# Fitting a nanobody to the helical face of Gp13

A surface that mixes charged and oily side chains poses an awkward chemical problem. A binder has to cover the nonpolar patches without cutting the neighboring charges off from water and leaving them unpartnered. The largely helical site on Gp13 considered here was such a surface, and the binder was a 113-residue nanobody. All structures and binding outcomes below were computed, and none was measured experimentally.

Target sequence: MSKINAKEVIATILSELLKDKTIAKFGTDYPTTWNQFPLVIYRTADKPLAVDSDKLELRTEWNITLEIYHQSTVTQIAQQIVDRLSAIGFLCALTDANTAGLKRVICTASGVVDNATKHVYHK

Starting nanobody: QVQLVESGGGLVQPGRSLRLSCAASGYNISYLSMAWYRQAPGKQRELVASITSTGSTDYADSVKGRFTISRDNGKNTVYLQMNSLKPEDTAVYYCNVLALNYWGQGTQVTVSS

In silico complex, binder last:
Amino acid sequence: MSKINAKEVIATILSELLKDKTIAKFGTDYPTTWNQFPLVIYRTADKPLAVDSDKLELRTEWNITLEIYHQSTVTQIAQQIVDRLSAIGFLCALTDANTAGLKRVICTASGVVDNATKHVYHK
Amino acid sequence: QVQLVESGGGLVQPGRSLRLSCAASGYNISYLSMAWYRQAPGKQRELVASITSTGSTDYADSVKGRFTISRDNGKNTVYLQMNSLKPEDTAVYYCNVLALNYWGQGTQVTVSS
């Protein structure tokens, strides 16, 4: 039984947005040169919530943080990400957090993955 | 529960066409990238075609110009139009939600004279 990996989910979503040129760059590390916008930086964290007697992880809690940067409005980019994560089952929240002359939105997303059914739900 | 149900496979002669369908339930596929994979006997599963939520497509070199992936979000369905079929296209064809690594049961396509 394979487990859903939210890092792969996010990378797939962001690769689509990169391919259609909605964003210019994404990654898990801040760039050394800030010249490609719109930019998305993301992080994930996971926690086992249920494990069977063979230590197979039955349910996993995922927490996802995305930082979306642009020199102009980020609202539509943020909404496209929320639409995709919500369609999977993650609960999302957006926070405006402009910094250093850039527009920035922070998106947090959370959900619990049932690794048998591949269903995502939130607490 | 999420389900992907492939249909439209069959036995056809070389040079003919088939259209595969993948009906999804449990997800709204409007916001998701979808793909068709195939697996021939004794071979690993391979990507055939993919389509993004906005309609951008990508194809394996072996099927470019012959196969077309499309989506109908109103029917929550993805299609693979397969033209000019060759014996080497014989395989079980699977629909997949790329982000979730989630698969249907597959539909058999056999191209034989």

Numbering runs sequentially along each chain, without an antibody numbering scheme. In the starting model, the binder's CDR1 loop rested Tyr31 against target Asp83, Arg84 and Ala87, and Leu32 against Ile88. Binder Ser33, Thr52 and Ser53 gathered around target Glu16. From CDR3, Ala99 met target Thr12, Leu100 met Ile4 and Ile88, and Tyr102 met Lys118.

Each round edited the best design so far, called the reference, and was compared with it.

## Round 1: S53R

The CDR2 edit S53R was predicted to diminish binding. Binder Ser53 had hydrogen-bonded to target Glu16 and Arg84, with its backbone also bonding to Glu16. The variant could not be placed reliably on the target. Arginine might suit the glutamate, but its length and the nearby positive charge of Arg84 may have counted against it.

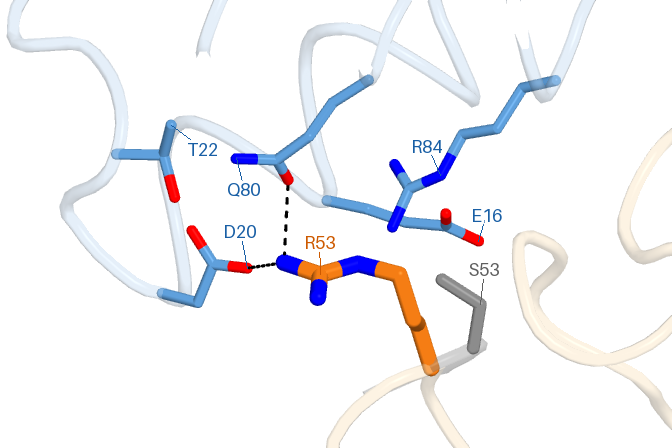
S53R near target Glu16, Asp20 and Arg84, with the old side chain gray, the new one orange and target residues blue. These views use one predicted model apiece and draw its polar contacts as dashes; only those that persist from model to model count as bonds in the text.

## Round 2: T52N and S53W

Pairing T52N with S53W reduced predicted binding. Binder Thr52 had leaned on target Glu16, beside the hydrogen bonds of Ser53. No convincing complex emerged. Tryptophan may have been too bulky for this polar spot, although its effect could not be separated from the asparagine's.

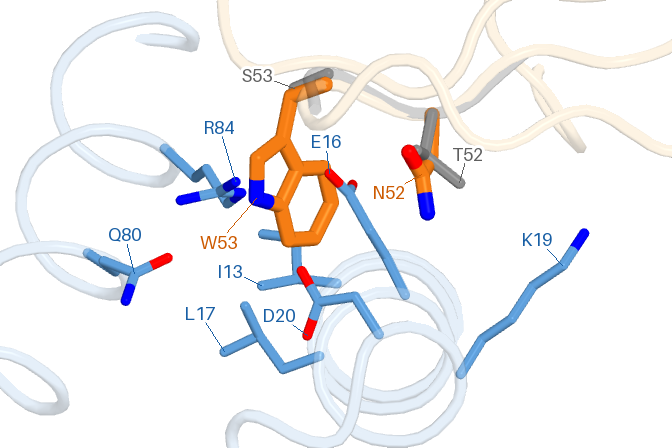
S53W and T52N laid onto the earlier pose, near target Glu16, Asp20 and Arg84.

## Round 3: Y27K, S53T and S56Y

Together, Y27K, S53T and S56Y gave a predicted loss. Binder Tyr27 had only grazed target Ala87, Ile88 and Lys118, and Ser56 had no consistent partner. The variant's placement was uncertain. Threonine kept a hydroxyl at position 53 but added a methyl branch, while the new lysine risked repelling target Lys118. Any of the three edits could have contributed.

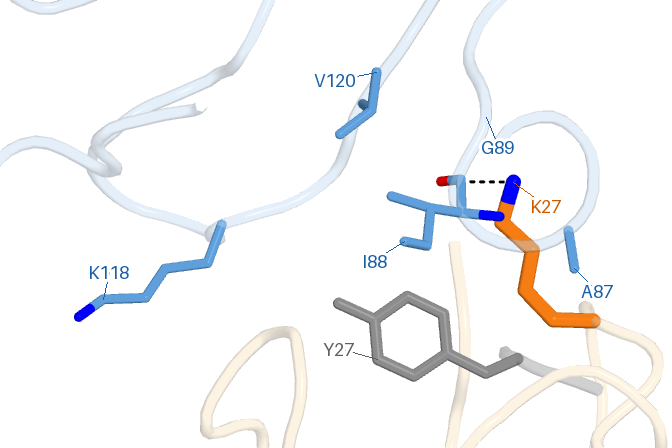
Y27K with target Ala87, Ile88 and Lys118.

## Round 4: L32A and D58E

L32A combined with D58E was predicted to weaken binding. In CDR1, Leu32 had made nonpolar contact with target Ile88, whereas Asp58 in CDR2 just brushed target Lys19. The model settled on no dependable arrangement. Trimming leucine to alanine plausibly sacrificed packing, though the longer acid may also have mattered.

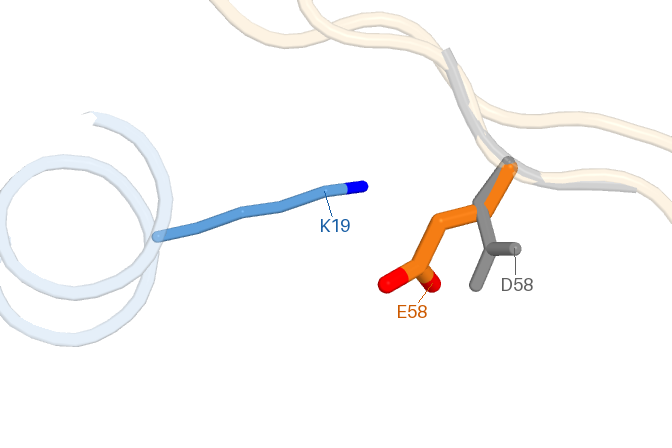
D58E superimposed on the earlier pose, beside target Lys19.

## Round 5: S33N and T52R

With S33N and T52R, predicted binding was reduced. Both original side chains had engaged target Glu16, Ser33 through a hydrogen bond and Thr52 through packing. Enlarging both may have crowded the glutamate, but the modelled complex was too uncertain to show it.

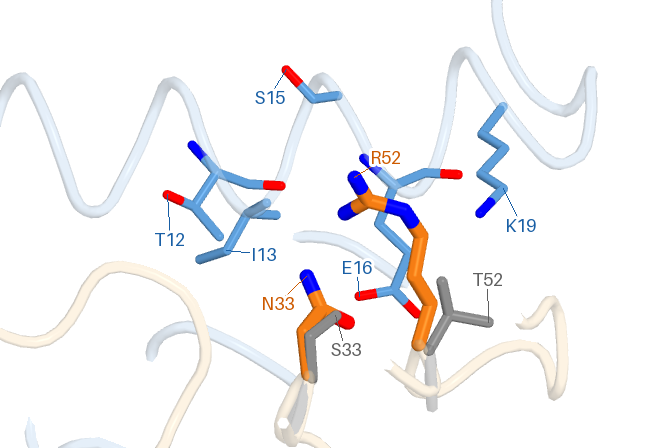
S33N and T52R overlaid on the earlier pose, near target Thr12, Glu16 and Lys19.

## Round 6: S53G

On its own, S53G was predicted to be deleterious, and it left no trustworthy binding geometry. Glycine removed the hydroxyl available to target Glu16 and Arg84, and it also allows a more flexible backbone. Either change might have unsettled CDR2, but excess bulk could not be the explanation.

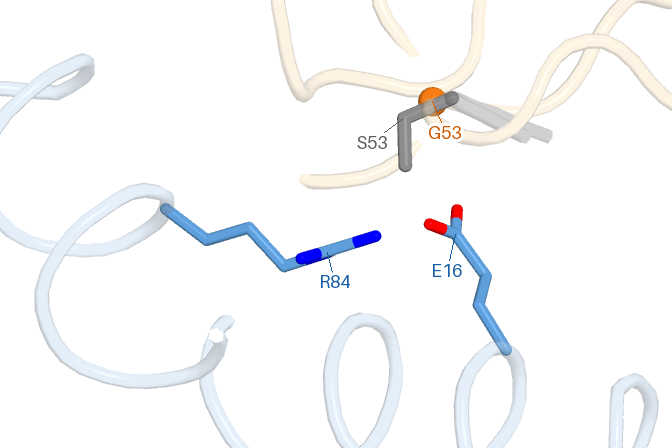
S53G with target Glu16 and Arg84.

## Round 7: Y31G and S33G

The CDR1 edits Y31G and S33G brought a predicted loss. They removed the ring lying against target Asp83, Arg84 and Ala87, along with a hydroxyl bonded to Glu16. The variant found no clear seat, perhaps because two glycines left the loop looser and with less surface to offer. The starting design remained the reference.

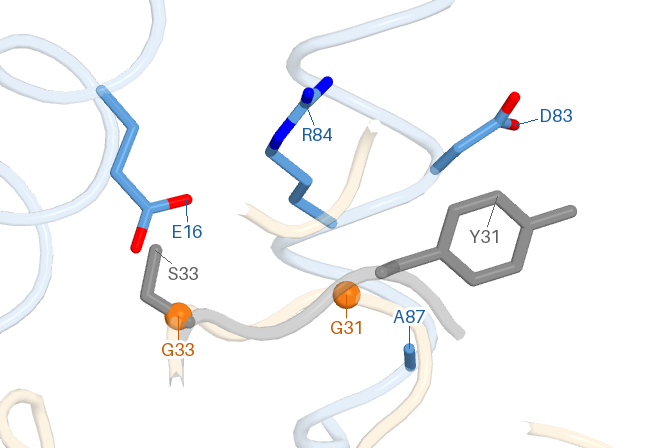
Y31G and S33G with target Glu16, Asp83, Arg84 and Ala87.

## Round 8: Y31F, S33E and L100I

The combination of Y31F, S33E and L100I was predicted to boost binding. Binder Phe31 kept the tyrosine's contacts with target Asp83, Arg84 and Ala87, suggesting that the hydroxyl was dispensable. Glu33 exchanged the serine's hydrogen bond to target Glu16 for a salt bridge with Lys19, at the price of sitting near Glu16's like charge. In CDR3, Ile100 retained target Ile88 but lost Ile4.

Elsewhere, binder Leu32 picked up target Ala87, and Thr54 formed a hydrogen bond to target Asp20. No single edit could take the credit, and all three entered the new reference.

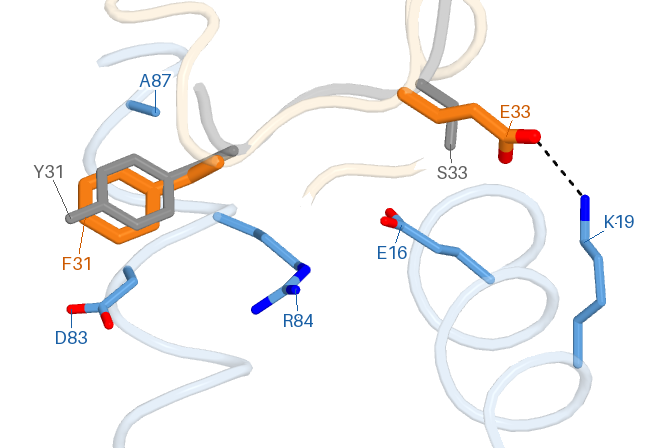
Y31F and S33E with target Glu16, Lys19, Asp83, Arg84 and Ala87.

## Round 9: T52N and A99V

T52N with A99V was predicted to weaken binding sharply. Binder Thr52 had packed against target Glu16, and Ala99 against Thr12. Neither replacement could be located with confidence. Valine's extra methyl groups may have crowded the helix, but Asn52 had now appeared in two unfavorable pairs and was also suspect.

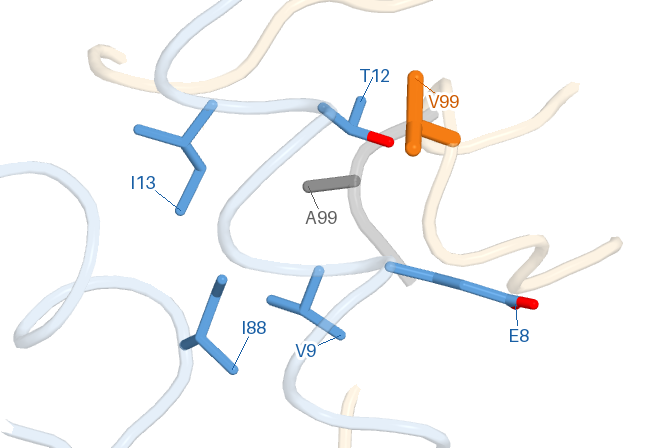
A99V laid onto the earlier pose, near target Val9, Thr12 and Ile13.

## Round 10: T52V and A99P

At the same positions, T52V and A99P produced a large predicted loss, with no credible docked structure. Valine preserved threonine's shape beside target Glu16 but removed its polarity. Proline, replacing the alanine against target Thr12, would restrict the CDR3 backbone and remove an amide hydrogen. Either could have been costly.

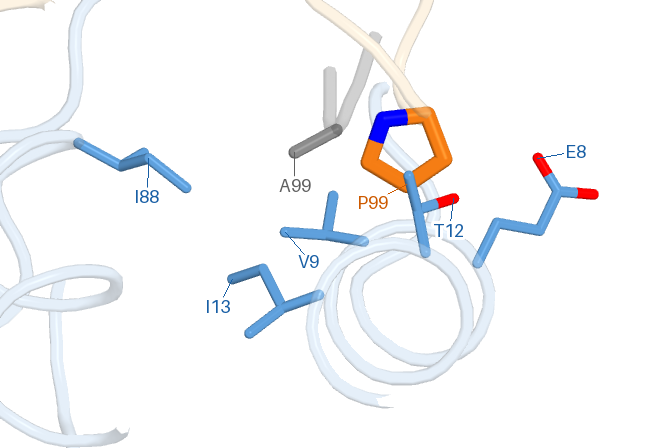
A99P superimposed on the earlier pose, near target Val9, Thr12 and Ile13.

## Round 11: Y27W

The single CDR1 edit Y27W improved predicted binding. In the reference from round 8, Tyr27 had packed on target Ile88 and hydrogen-bonded to the backbone of Lys118. Trp27 merely skimmed Ala87, and binder Leu32 also lost touch with Ile88. These contacts did not explain the gain. Trp27 was carried forward.

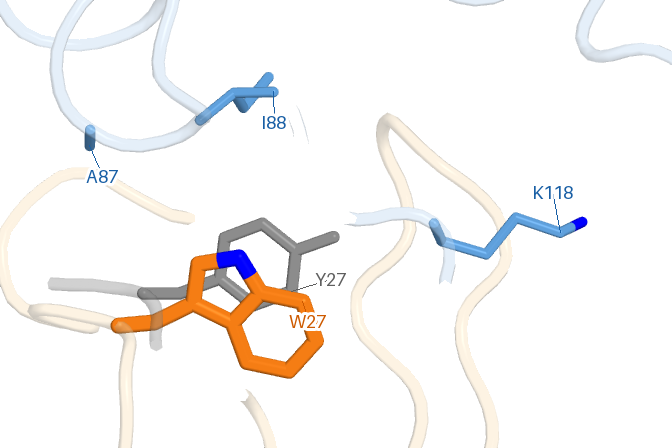
Y27W with target Ala87, Ile88 and Lys118.

## Round 12: N28M, L32K and Y102F

Combining N28M, L32K and Y102F was predicted to diminish binding greatly. Binder Asn28 had hardly reached target Ala87, Leu32 had rested on it, and Tyr102 had lain against Lys118. The new complex was poorly defined. Putting a charge against nonpolar Ala87, with positive Arg84 nearby, was a plausible liability, though the lysine was never tested alone.

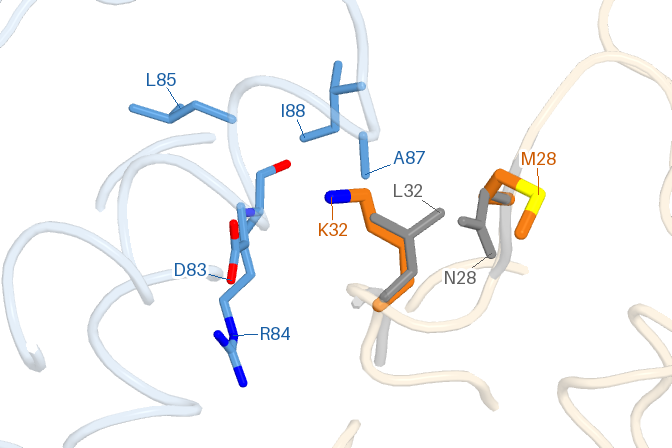
L32K and N28M overlaid on the earlier pose, near target Arg84, Ala87 and Ile88.

## Round 13: S53A

S53A alone was predicted to be strongly deleterious. Alanine could not reproduce the serine's side-chain hydrogen bonds around target Glu16 and Arg84, and the variant had no reliable position. This suggested that the hydroxyl mattered with this particular set of neighbors.

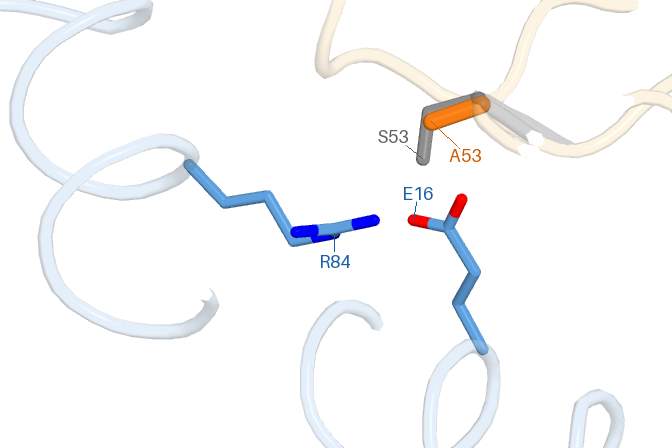
S53A laid onto the earlier pose, between target Glu16 and Arg84.

## Round 14: T52S and S56R

The CDR2 pair T52S and S56R yielded a predicted gain. By this stage, binder Thr52 and Ser56 had both been hydrogen-bonding to target Asp20. The smaller Ser52 gave up Asp20 but stayed against Glu16. Arg56 formed a salt bridge with Asp20 and packed along target Lys19, despite their like charges, while binder Glu33 lost its bridge to Lys19.

The arginine-aspartate pairing may have outweighed those costs, though neither edit was isolated. Both joined the reference.

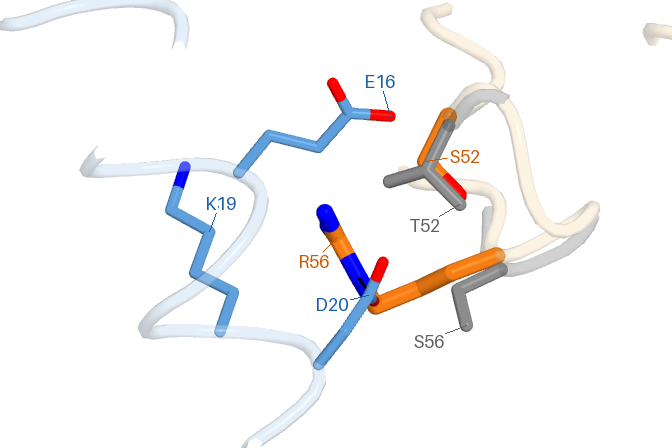
T52S and S56R with target Glu16, Lys19 and Asp20.

## Round 15: S30R and S53A

S30R together with S53A was predicted to strengthen binding. Position 30 in CDR1 had no lasting target contact as either serine or arginine. Ala53 kept the backbone hydrogen bond to target Glu16 but lost the side-chain bonds to Glu16 and Arg84. Binder Phe31 also left Arg84, and the like-charge encounter between binder Arg56 and target Lys19 disappeared.

The same alanine edit had brought a large predicted loss in round 13. Ser52, Arg56 or Arg30 may have made the hydroxyl unnecessary, but the contacts did not reveal how. Both edits were retained.

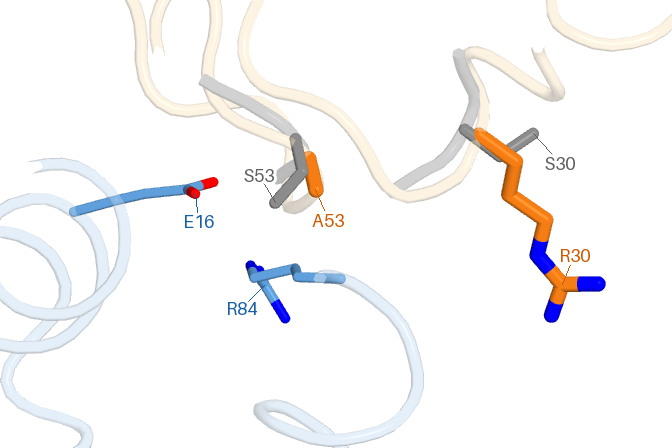
S53A and S30R with target Glu16 and Arg84.

## Round 16: S52H and A53R

Predicted binding fell steeply with S52H and A53R. Binder Ser52 had fitted against target Glu16, and Ala53 had bonded to it through the backbone. The variant could not be docked convincingly. Two large side chains probably hindered that close approach, consistent with the arginine result in round 1.

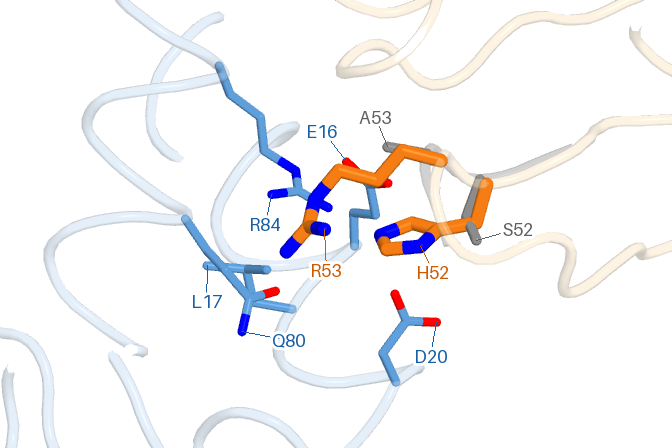
A53R and S52H superimposed on the earlier pose, near target Glu16, Asp20 and Arg84.

## Round 17: F31H

F31H caused a large predicted loss. Binder Phe31 had covered target Asp83 and Ala87, and the histidine variant gave no dependable pose. Since both tyrosine and phenylalanine had packed here, histidine's smaller, more polar ring may have been a poorer match for the patch.

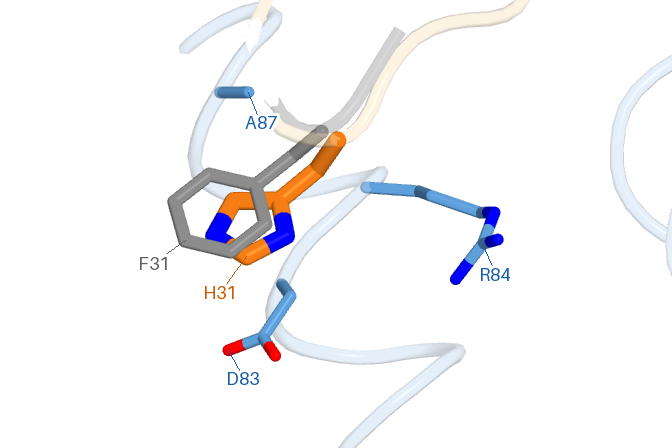
F31H overlaid on the earlier pose, near target Asp83, Arg84 and Ala87.

## What this target wants

The best design came from round 15 and carried Y27W, S30R, Y31F, S33E, T52S, S53A, S56R and L100I. Its predicted binding was greatly improved over the start, although the modelled interface was only moderately certain.

Final nanobody: QVQLVESGGGLVQPGRSLRLSCAASGWNIRFLEMAWYRQAPGKQRELVASISATGRTDYADSVKGRFTISRDNGKNTVYLQMNSLKPEDTAVYYCNVLAINYWGQGTQVTVSS

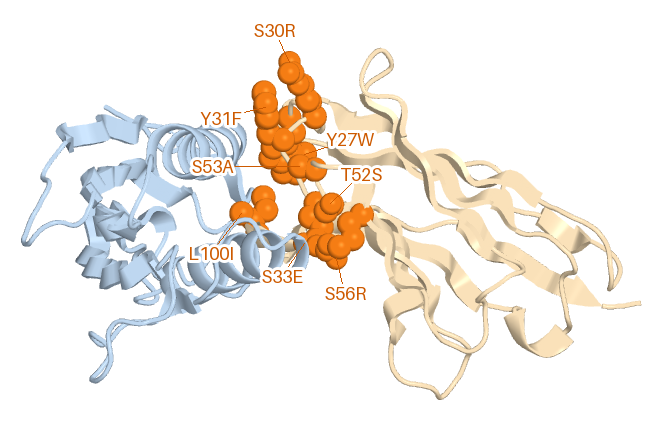
The whole final complex, with the target pale blue, the binder pale orange and side chains that differ from the start as orange spheres.

The predictions favored nonpolar cover from CDR1 and CDR3. Binder Phe31 lay on target Asp83 and Ala87, Leu32 on Ala87, Ala99 on Ile13, Ile100 on Val9 and Ile88, and Tyr102 on Lys118. Tryptophan was preferred at position 27 for reasons the contacts left unclear.

Around target Glu16, they favored small residues at binder positions 52 and 53, with the backbone of 53 supplying a hydrogen bond. Target Asp20 took polar partners, a hydrogen bond from Thr54 and a salt bridge from Arg56. Binder Glu33 was tolerated against Glu16, but that like-charge contact was not shown to help.

The predictions argued against bulk at 52 and 53, glycine at 53, and histidine at 31. Glycine at 31, alanine or lysine at 32, and valine or proline at 99 also warranted caution, though each was tested only alongside other edits. Alanine at 53 was favored only in the design that also held Ser52, Arg56 and Arg30.